# Mutating a minibinder against the XerC core-binding domain

The target is the core-binding (CB) domain of the tyrosine recombinase XerC from Corynebacterium glutamicum.

Target sequence: SKLHTLIDDFCEHLDLVVGRSAATIRGYRSDLYAMADTIEDIDNFSLPTLRQWLGIAVDEGKSRATLARRTASVKAFSSWAQ

Starting binder: MKKLSELDAELSEGFKVHLELFEDKNGKKIAKLKTINNGNVTEFGDSMEEQIEAILISHRATVAFQLETKSPKAKALAQKVKEALMDAMLQIVP

Here is the predicted structure of the unmutated complex.
Amino acid sequence: SKLHTLIDDFCEHLDLVVGRSAATIRGYRSDLYAMADTIEDIDNFSLPTLRQWLGIAVDEGKSRATLARRTASVKAFSSWAQ
Amino acid sequence: MKKLSELDAELSEGFKVHLELFEDKNGKKIAKLKTINNGNVTEFGDSMEEQIEAILISHRATVAFQLETKSPKAKALAQKVKEALMDAMLQIVP
Repeated sequence: SKLHTLIDDFCEHLDLVVGRSAATIRGYRSDLYAMADTIEDIDNFSLPTLRQWLGIAVDEGKSRATLARRTASVKAFSSWAQ
Repeated sequence: MKKLSELDAELSEGFKVHLELFEDKNGKKIAKLKTINNGNVTEFGDSMEEQIEAILISHRATVAFQLETKSPKAKALAQKVKEALMDAMLQIVP
């Protein structure tokens, strides 16, 4: 999808421009792909949808660490995409 | 320090959520949360980990209230509280 392509471009940016570790990039990719699989369409990438995605994860009992990582990943991706 | 938003919601007698968001001169986001739920007080601790925990506790309580209340006005307010709590999470995580 277009969103998956953007996520791949972001991960390349993390690798080649920022210089993040492979482990860090794998984590970001995993979190962002989970988001992309949920919202499916780049047009749905919006603050209301992200709030809902995070809220669902809270209600499903995801750990504090998982929520922090997902939040950090989405923020980094969003900042880059702007 | 610049205040970005404030939510002071009384969902029912005994269930209140107060949440403020700030931005400092460097653009760093800071939040303050206090939730009272039938005598139980949840506040931000000193660490991000503790702050996320406080958000989770407050969010889950708000969902439970939203499901049980029959008031459309209370349901709508609970929805606004849920959204504000997730905004706070988005702001406090670096």

All structures here, and all verdicts on whether binding rises, falls or holds, are computed rather than measured.

## M89->L

Binder M89, on helix 2, rests against target L67. As I read the prediction, M89->L is a gain for binding, and the mutant becomes the current lead. L89 only grazes target L54, L67 and T71, so the contacts do not explain the gain.

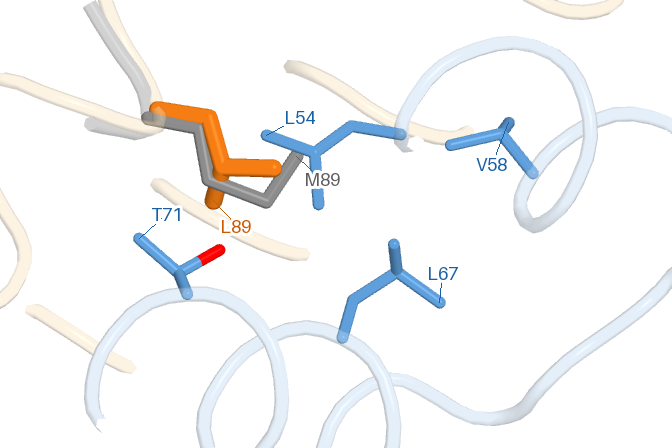
M89->L, with the old side chain gray, the new one orange, and target L54, V58, L67 and T71 blue. Each close-up shows one of several predicted models, with close polar atoms joined by dashes; the discussion ignores those that don't recur across predictions.

## R60->I

Binder R60, on helix 1, lies against target V58 and hydrogen-bonds to the backbone of target V58 and K62. The R60->I mutant's predicted grip is far looser than the current lead's. No reliable bound arrangement emerges, plausibly because isoleucine's side chain cannot donate hydrogen bonds.

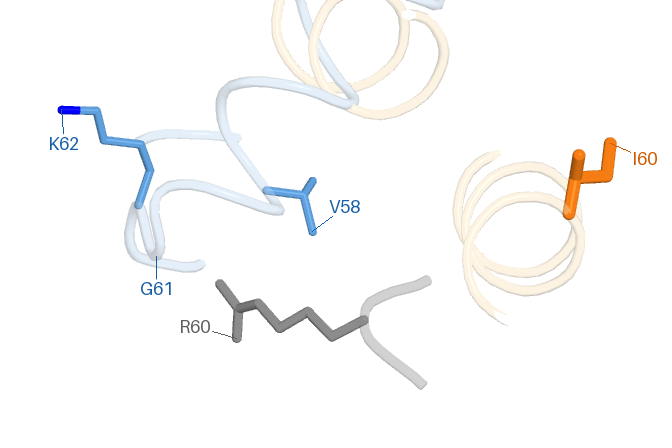
R60->I overlaid on the current lead's pose, near target V58, G61 and K62.

## E83->R

Binder E83, on helix 2, touches target R51. Per the model, E83->R probably lowers affinity for the target. R83 still touches that arginine, so the likely cost is placing positive charges side by side.

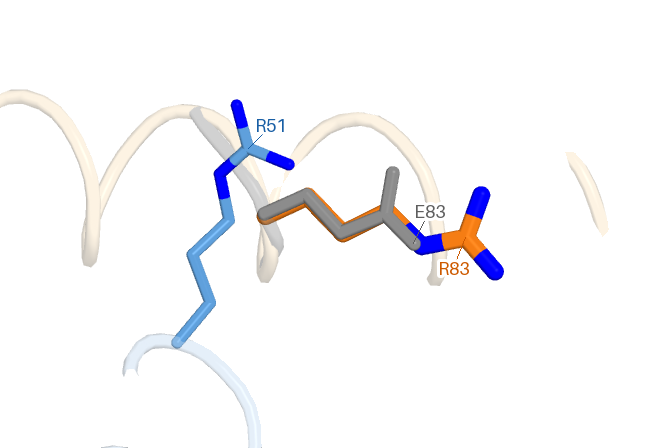
E83->R beside target R51.

## E53->L/R60->E

On binder helix 1, E53 forms a salt bridge with target R64, while R60 holds the target backbone at V58 and K62. Applied together, E53->L/R60->E is predicted to yield a much looser binder. The model cannot place it with confidence. Losing the bridge and reversing the charge at position 60 could each hurt, but this mutant does not separate them.

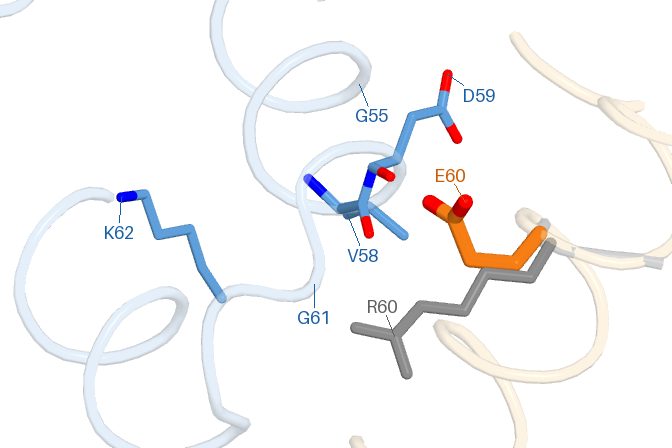
R60->E overlaid on the current lead's pose, near target G55, V58, D59, G61 and K62.

## E83->H/D87->G

Binder E83 and D87 both meet target R51 from helix 2, and D87 forms a salt bridge with it. I read E83->H/D87->G as a large loss for predicted binding. The binder's placement becomes uncertain. Glycine cannot form the bridge and may weaken the helix, though histidine could share the blame.

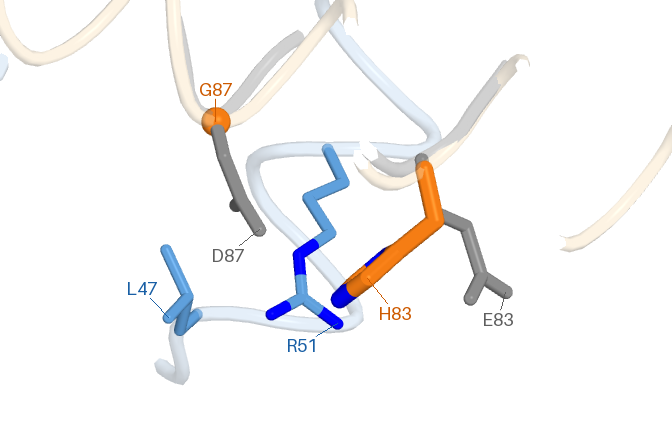
E83->H/D87->G overlaid on the current lead's pose, near target L47 and R51.

## I52->E

Binder I52, on helix 1, sits against target R64 and A68. The I52->E mutant's modelled grip is looser than the current lead's. E52 gains a salt bridge to target R64 but leaves A68, and binder E53 loses its own bridge. The new acid seems to compete for a partner that is already engaged.

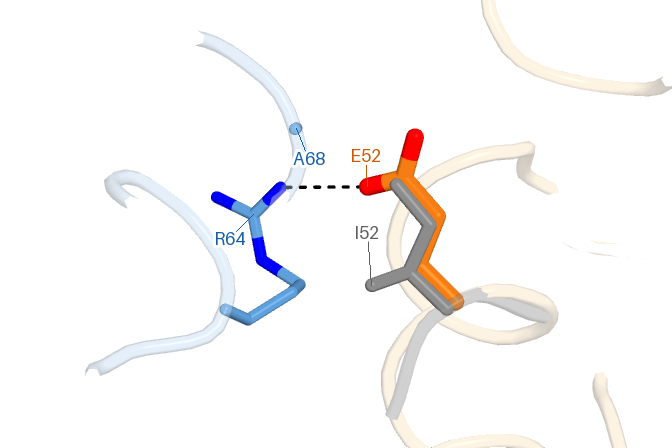
I52->E beside target R64 and A68.

## M86->N

Binder M86, on helix 2, nestles among target R51, L54, G55 and V58. According to the model, M86->N probably lowers affinity sharply. No dependable complex is predicted. Asparagine is likely too short and polar for this largely nonpolar patch.

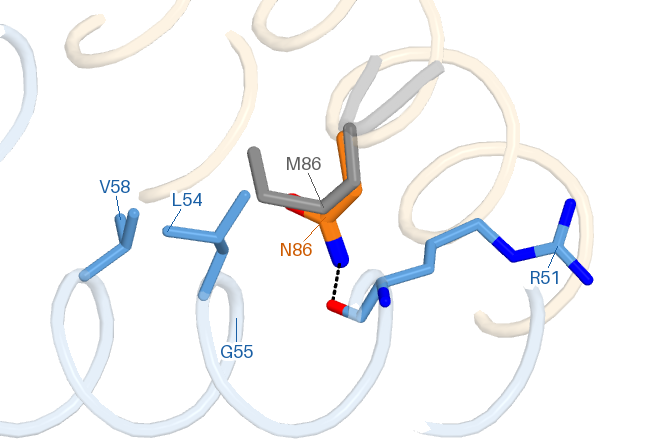
M86->N among target R51, L54, G55 and V58.

## R60->Q/D87->Q

Binder R60 bonds to the target backbone at V58 and K62, and binder D87 pairs with target R51. R60->Q/D87->Q yields a far looser binder in the prediction, with no trustworthy docking. Glutamine can hydrogen-bond but has no charge, which may matter at either site or both.

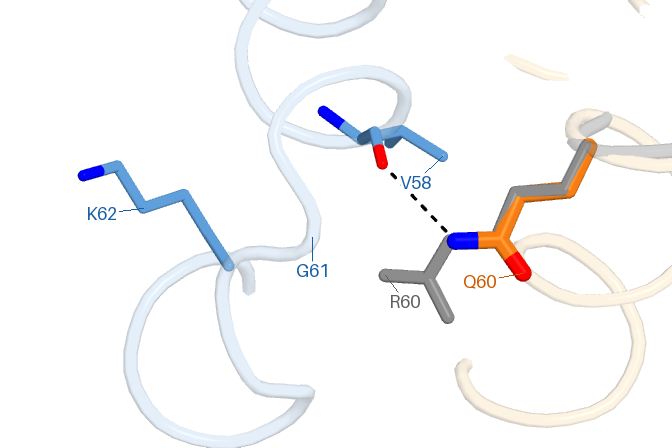
R60->Q near target V58, G61 and K62.

## R60->Y

Here an aromatic ring replaces the binder arginine that reaches the backbone of target V58 and K62. By my reading, R60->Y is a heavy loss for computed binding. The model finds no convincing placement. Tyrosine's hydroxyl can donate a hydrogen bond, but a rigid, neutral ring is probably a poor substitute for a flexible, charged chain.

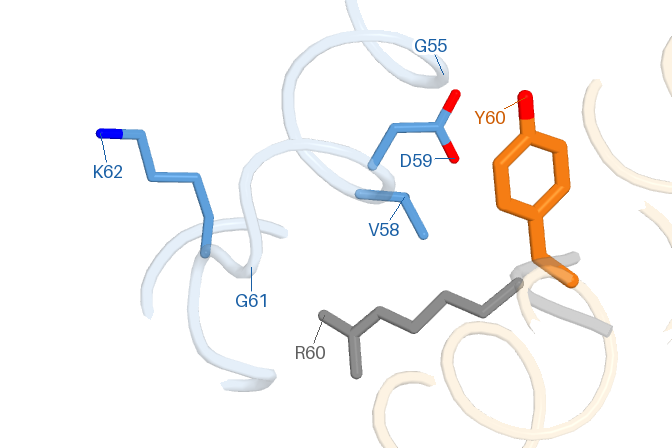
R60->Y overlaid on the current lead's pose, near target G55, V58, D59, G61 and K62.

## R60->T

This mutation puts a small polar residue in place of binder R60, the partner of target V58 and K62. The R60->T mutant's expected grip is much looser than the current lead's. Its position on the target is unresolved, and threonine presumably lacks the reach to bond to that backbone.

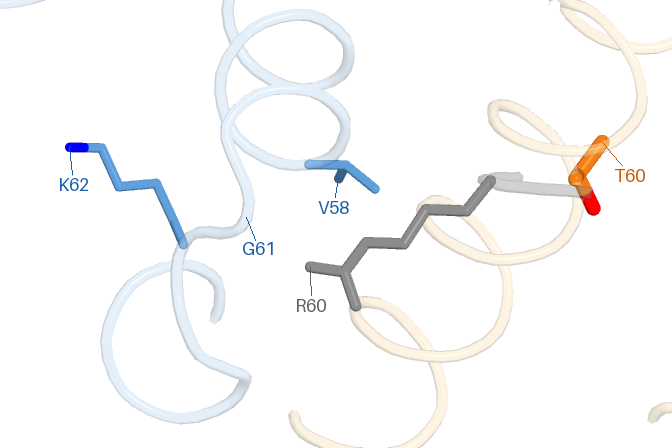
R60->T overlaid on the current lead's pose, near target V58, G61 and K62.

## H59->T

Binder H59, on helix 1, covers target G55 and V58 and hydrogen-bonds to target D59. Per the model, H59->T probably cuts affinity severely. T59 retains only the contact with target V58, and binder R60 loses its bond to that residue's backbone. Histidine may therefore both grip the target and help position its neighbour.

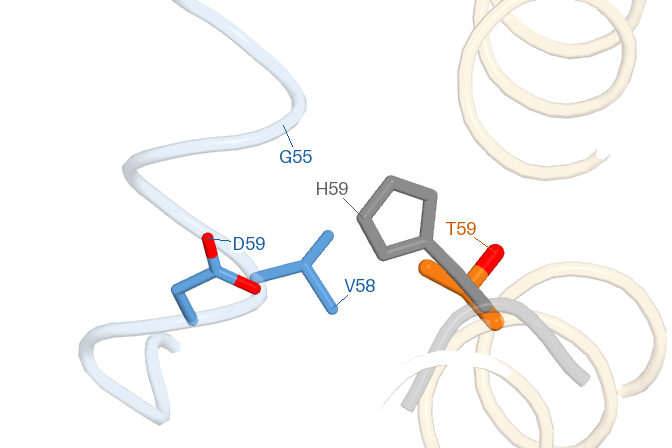
H59->T beside target G55, V58 and D59.

## E53->D

Binder E53 forms the salt bridge from helix 1 to target R64. Applied to the current lead, E53->D yields a binder predicted to be tighter, and it is carried forward with M89->L. D53 keeps the bridge and also presses against target R64, although binder I52 slips off target A68. The shorter acid may hold the arginine more snugly.

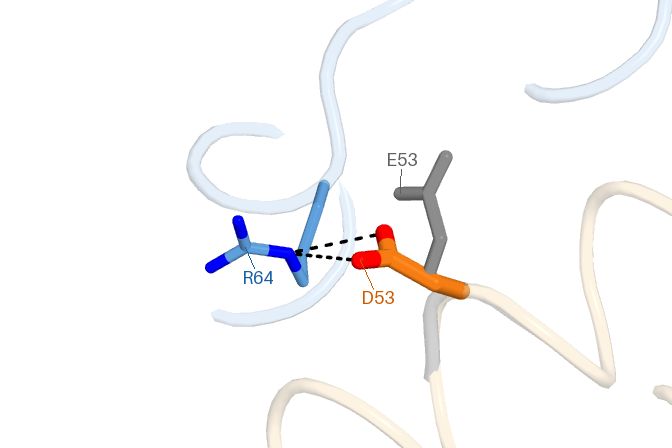
E53->D beside target R64.

## V63->I/M86->Y

Binder V63, on helix 1, touches target D59, while binder M86 fills the patch of target R51, L54, G55 and V58. As I see the prediction, V63->I/M86->Y is a major loss for binding. No clear binding mode remains. Tyrosine may be too bulky for the patch, but the larger residue at position 63 could also contribute.

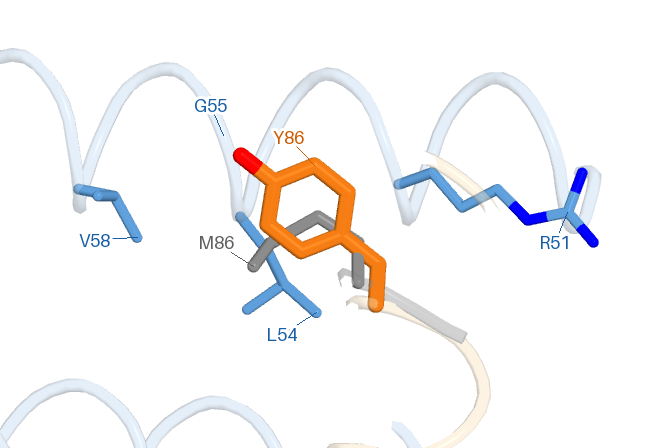
M86->Y among target R51, L54, G55 and V58.

## E49->Q/H59->Y

On binder helix 1, E49 leans on target R64, and H59 meets target G55, V58 and D59. The E49->Q/H59->Y mutant's computed grip is looser than the current lead's.

Q49 still touches target R64, Y59 still covers target G55 and V58, and binder V93 picks up target A68. However, the hydrogen bond to target D59 disappears, as do binder R60's bonds to the target backbone and binder V63's contact with target D59. The larger ring may displace this stretch of helix, though neither mutation is tested alone.

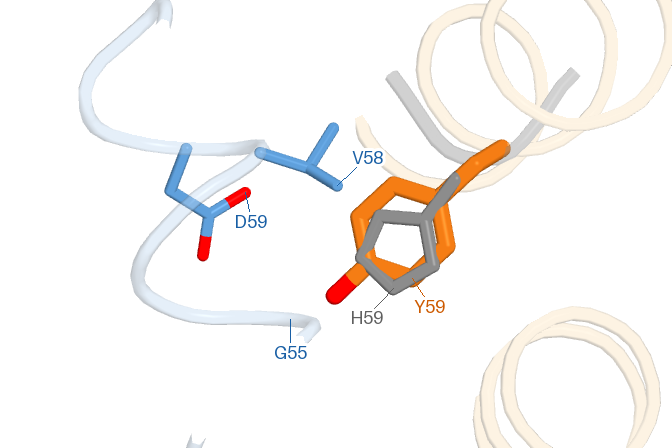
H59->Y beside target G55, V58 and D59.

## R60->K

Binder R60, bonded to the backbone of target V58 and K62, is exchanged for another positive residue. The model suggests that R60->K lowers affinity, though less drastically than the earlier replacements here. K60 stays against target V58 but makes no backbone hydrogen bonds. Length and charge seem to do part of the job, with arginine's guanidinium group supplying the rest.

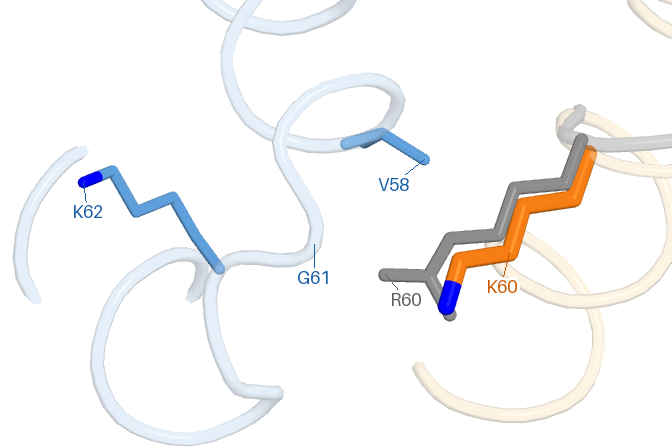
R60->K near target V58, G61 and K62.

## L56->M

Binder L56, on helix 1, contacts target V58 and R64 in the current lead. L56->M is expected to yield a tighter binder, and the mutant becomes the current lead. M56 keeps those contacts and reaches target L67, while binder L89 settles against target L54. Methionine's flexible reach probably improves the nonpolar packing enough to offset binder R60 losing its packing against target V58 and its bond to target K62.

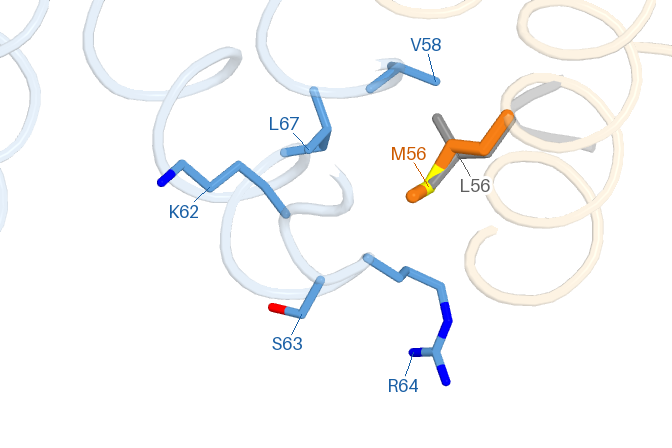
L56->M among target V58, K62, S63, R64 and L67.

## M86->D

Binder M86 spans target R51, L54, G55 and V58. I take M86->D to be a large loss for predicted binding. D86 only brushes target R51 and G55, binder E83 leaves target R51, and binder L89 leaves target L54. Binder H59 and R60 gain hydrogen bonds to the target backbone, but these apparently cannot compensate. As with asparagine, a short polar side chain seems to leave the patch unfilled.

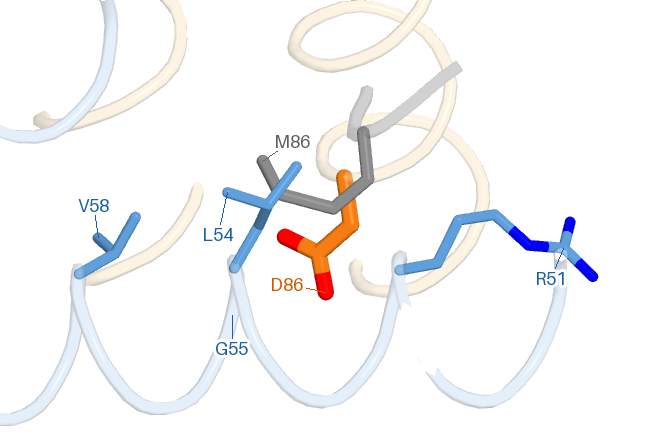
M86->D among target R51, L54, G55 and V58.

## F44->S/E83->N

Binder F44 lies in a loop with no lasting target contact, and binder E83 touches target R51. The F44->S/E83->N mutant's predicted grip is tighter than the current lead's, so both mutations are kept. S44 likewise makes no steady contact, and N83 still touches target R51. Binder M86 loses target V58, and binder D87 stops packing against target R51 while keeping the salt bridge. These contacts do not explain the gain, and neither mutation can be credited alone.

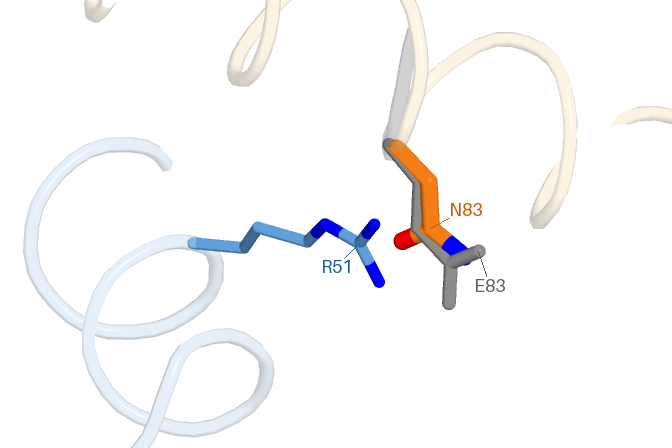
E83->N beside target R51.

## The final design

The best design overall carries F44->S/E53->D/L56->M/E83->N/M89->L. It is predicted to bind far better than the start, with a confidently modelled interface.

Final binder: MKKLSELDAELSEGFKVHLELFEDKNGKKIAKLKTINNGNVTESGDSMEEQIDAIMISHRATVAFQLETKSPKAKALAQKVKNALMDALLQIVP

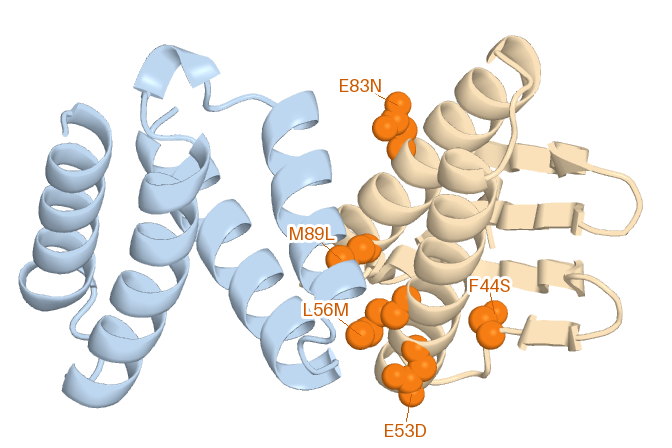
The final complex, with the target pale blue, the binder pale orange, and side chains that differ from the start as orange spheres.

## What this target wants from a binder

The predictions favor a nonpolar centre, with flexible methionines at binder positions 56 and 86 covering the target surface around L54, G55, V58 and L67. Binder L89 and L90 add packing against target L54, and binder V93 lies on target A68, T71 and A72. The binder backbone at L90 and V93 hydrogen-bonds to target K75.

Around that centre, they favor specific polar partners from the binder: arginine at 60 for the backbone of target V58, histidine at 59 for target D59, and aspartates at 53 and 87 for target R64 and R51, respectively. The case for position 87 is less direct, since it changes only in double mutants.

In the binder, the predictions argue against replacing R60, even with lysine, or giving up H59's hydrogen bond. They also disfavor a short polar residue at 86, a positive charge at 83, and an acid at 52 that competes for target R64.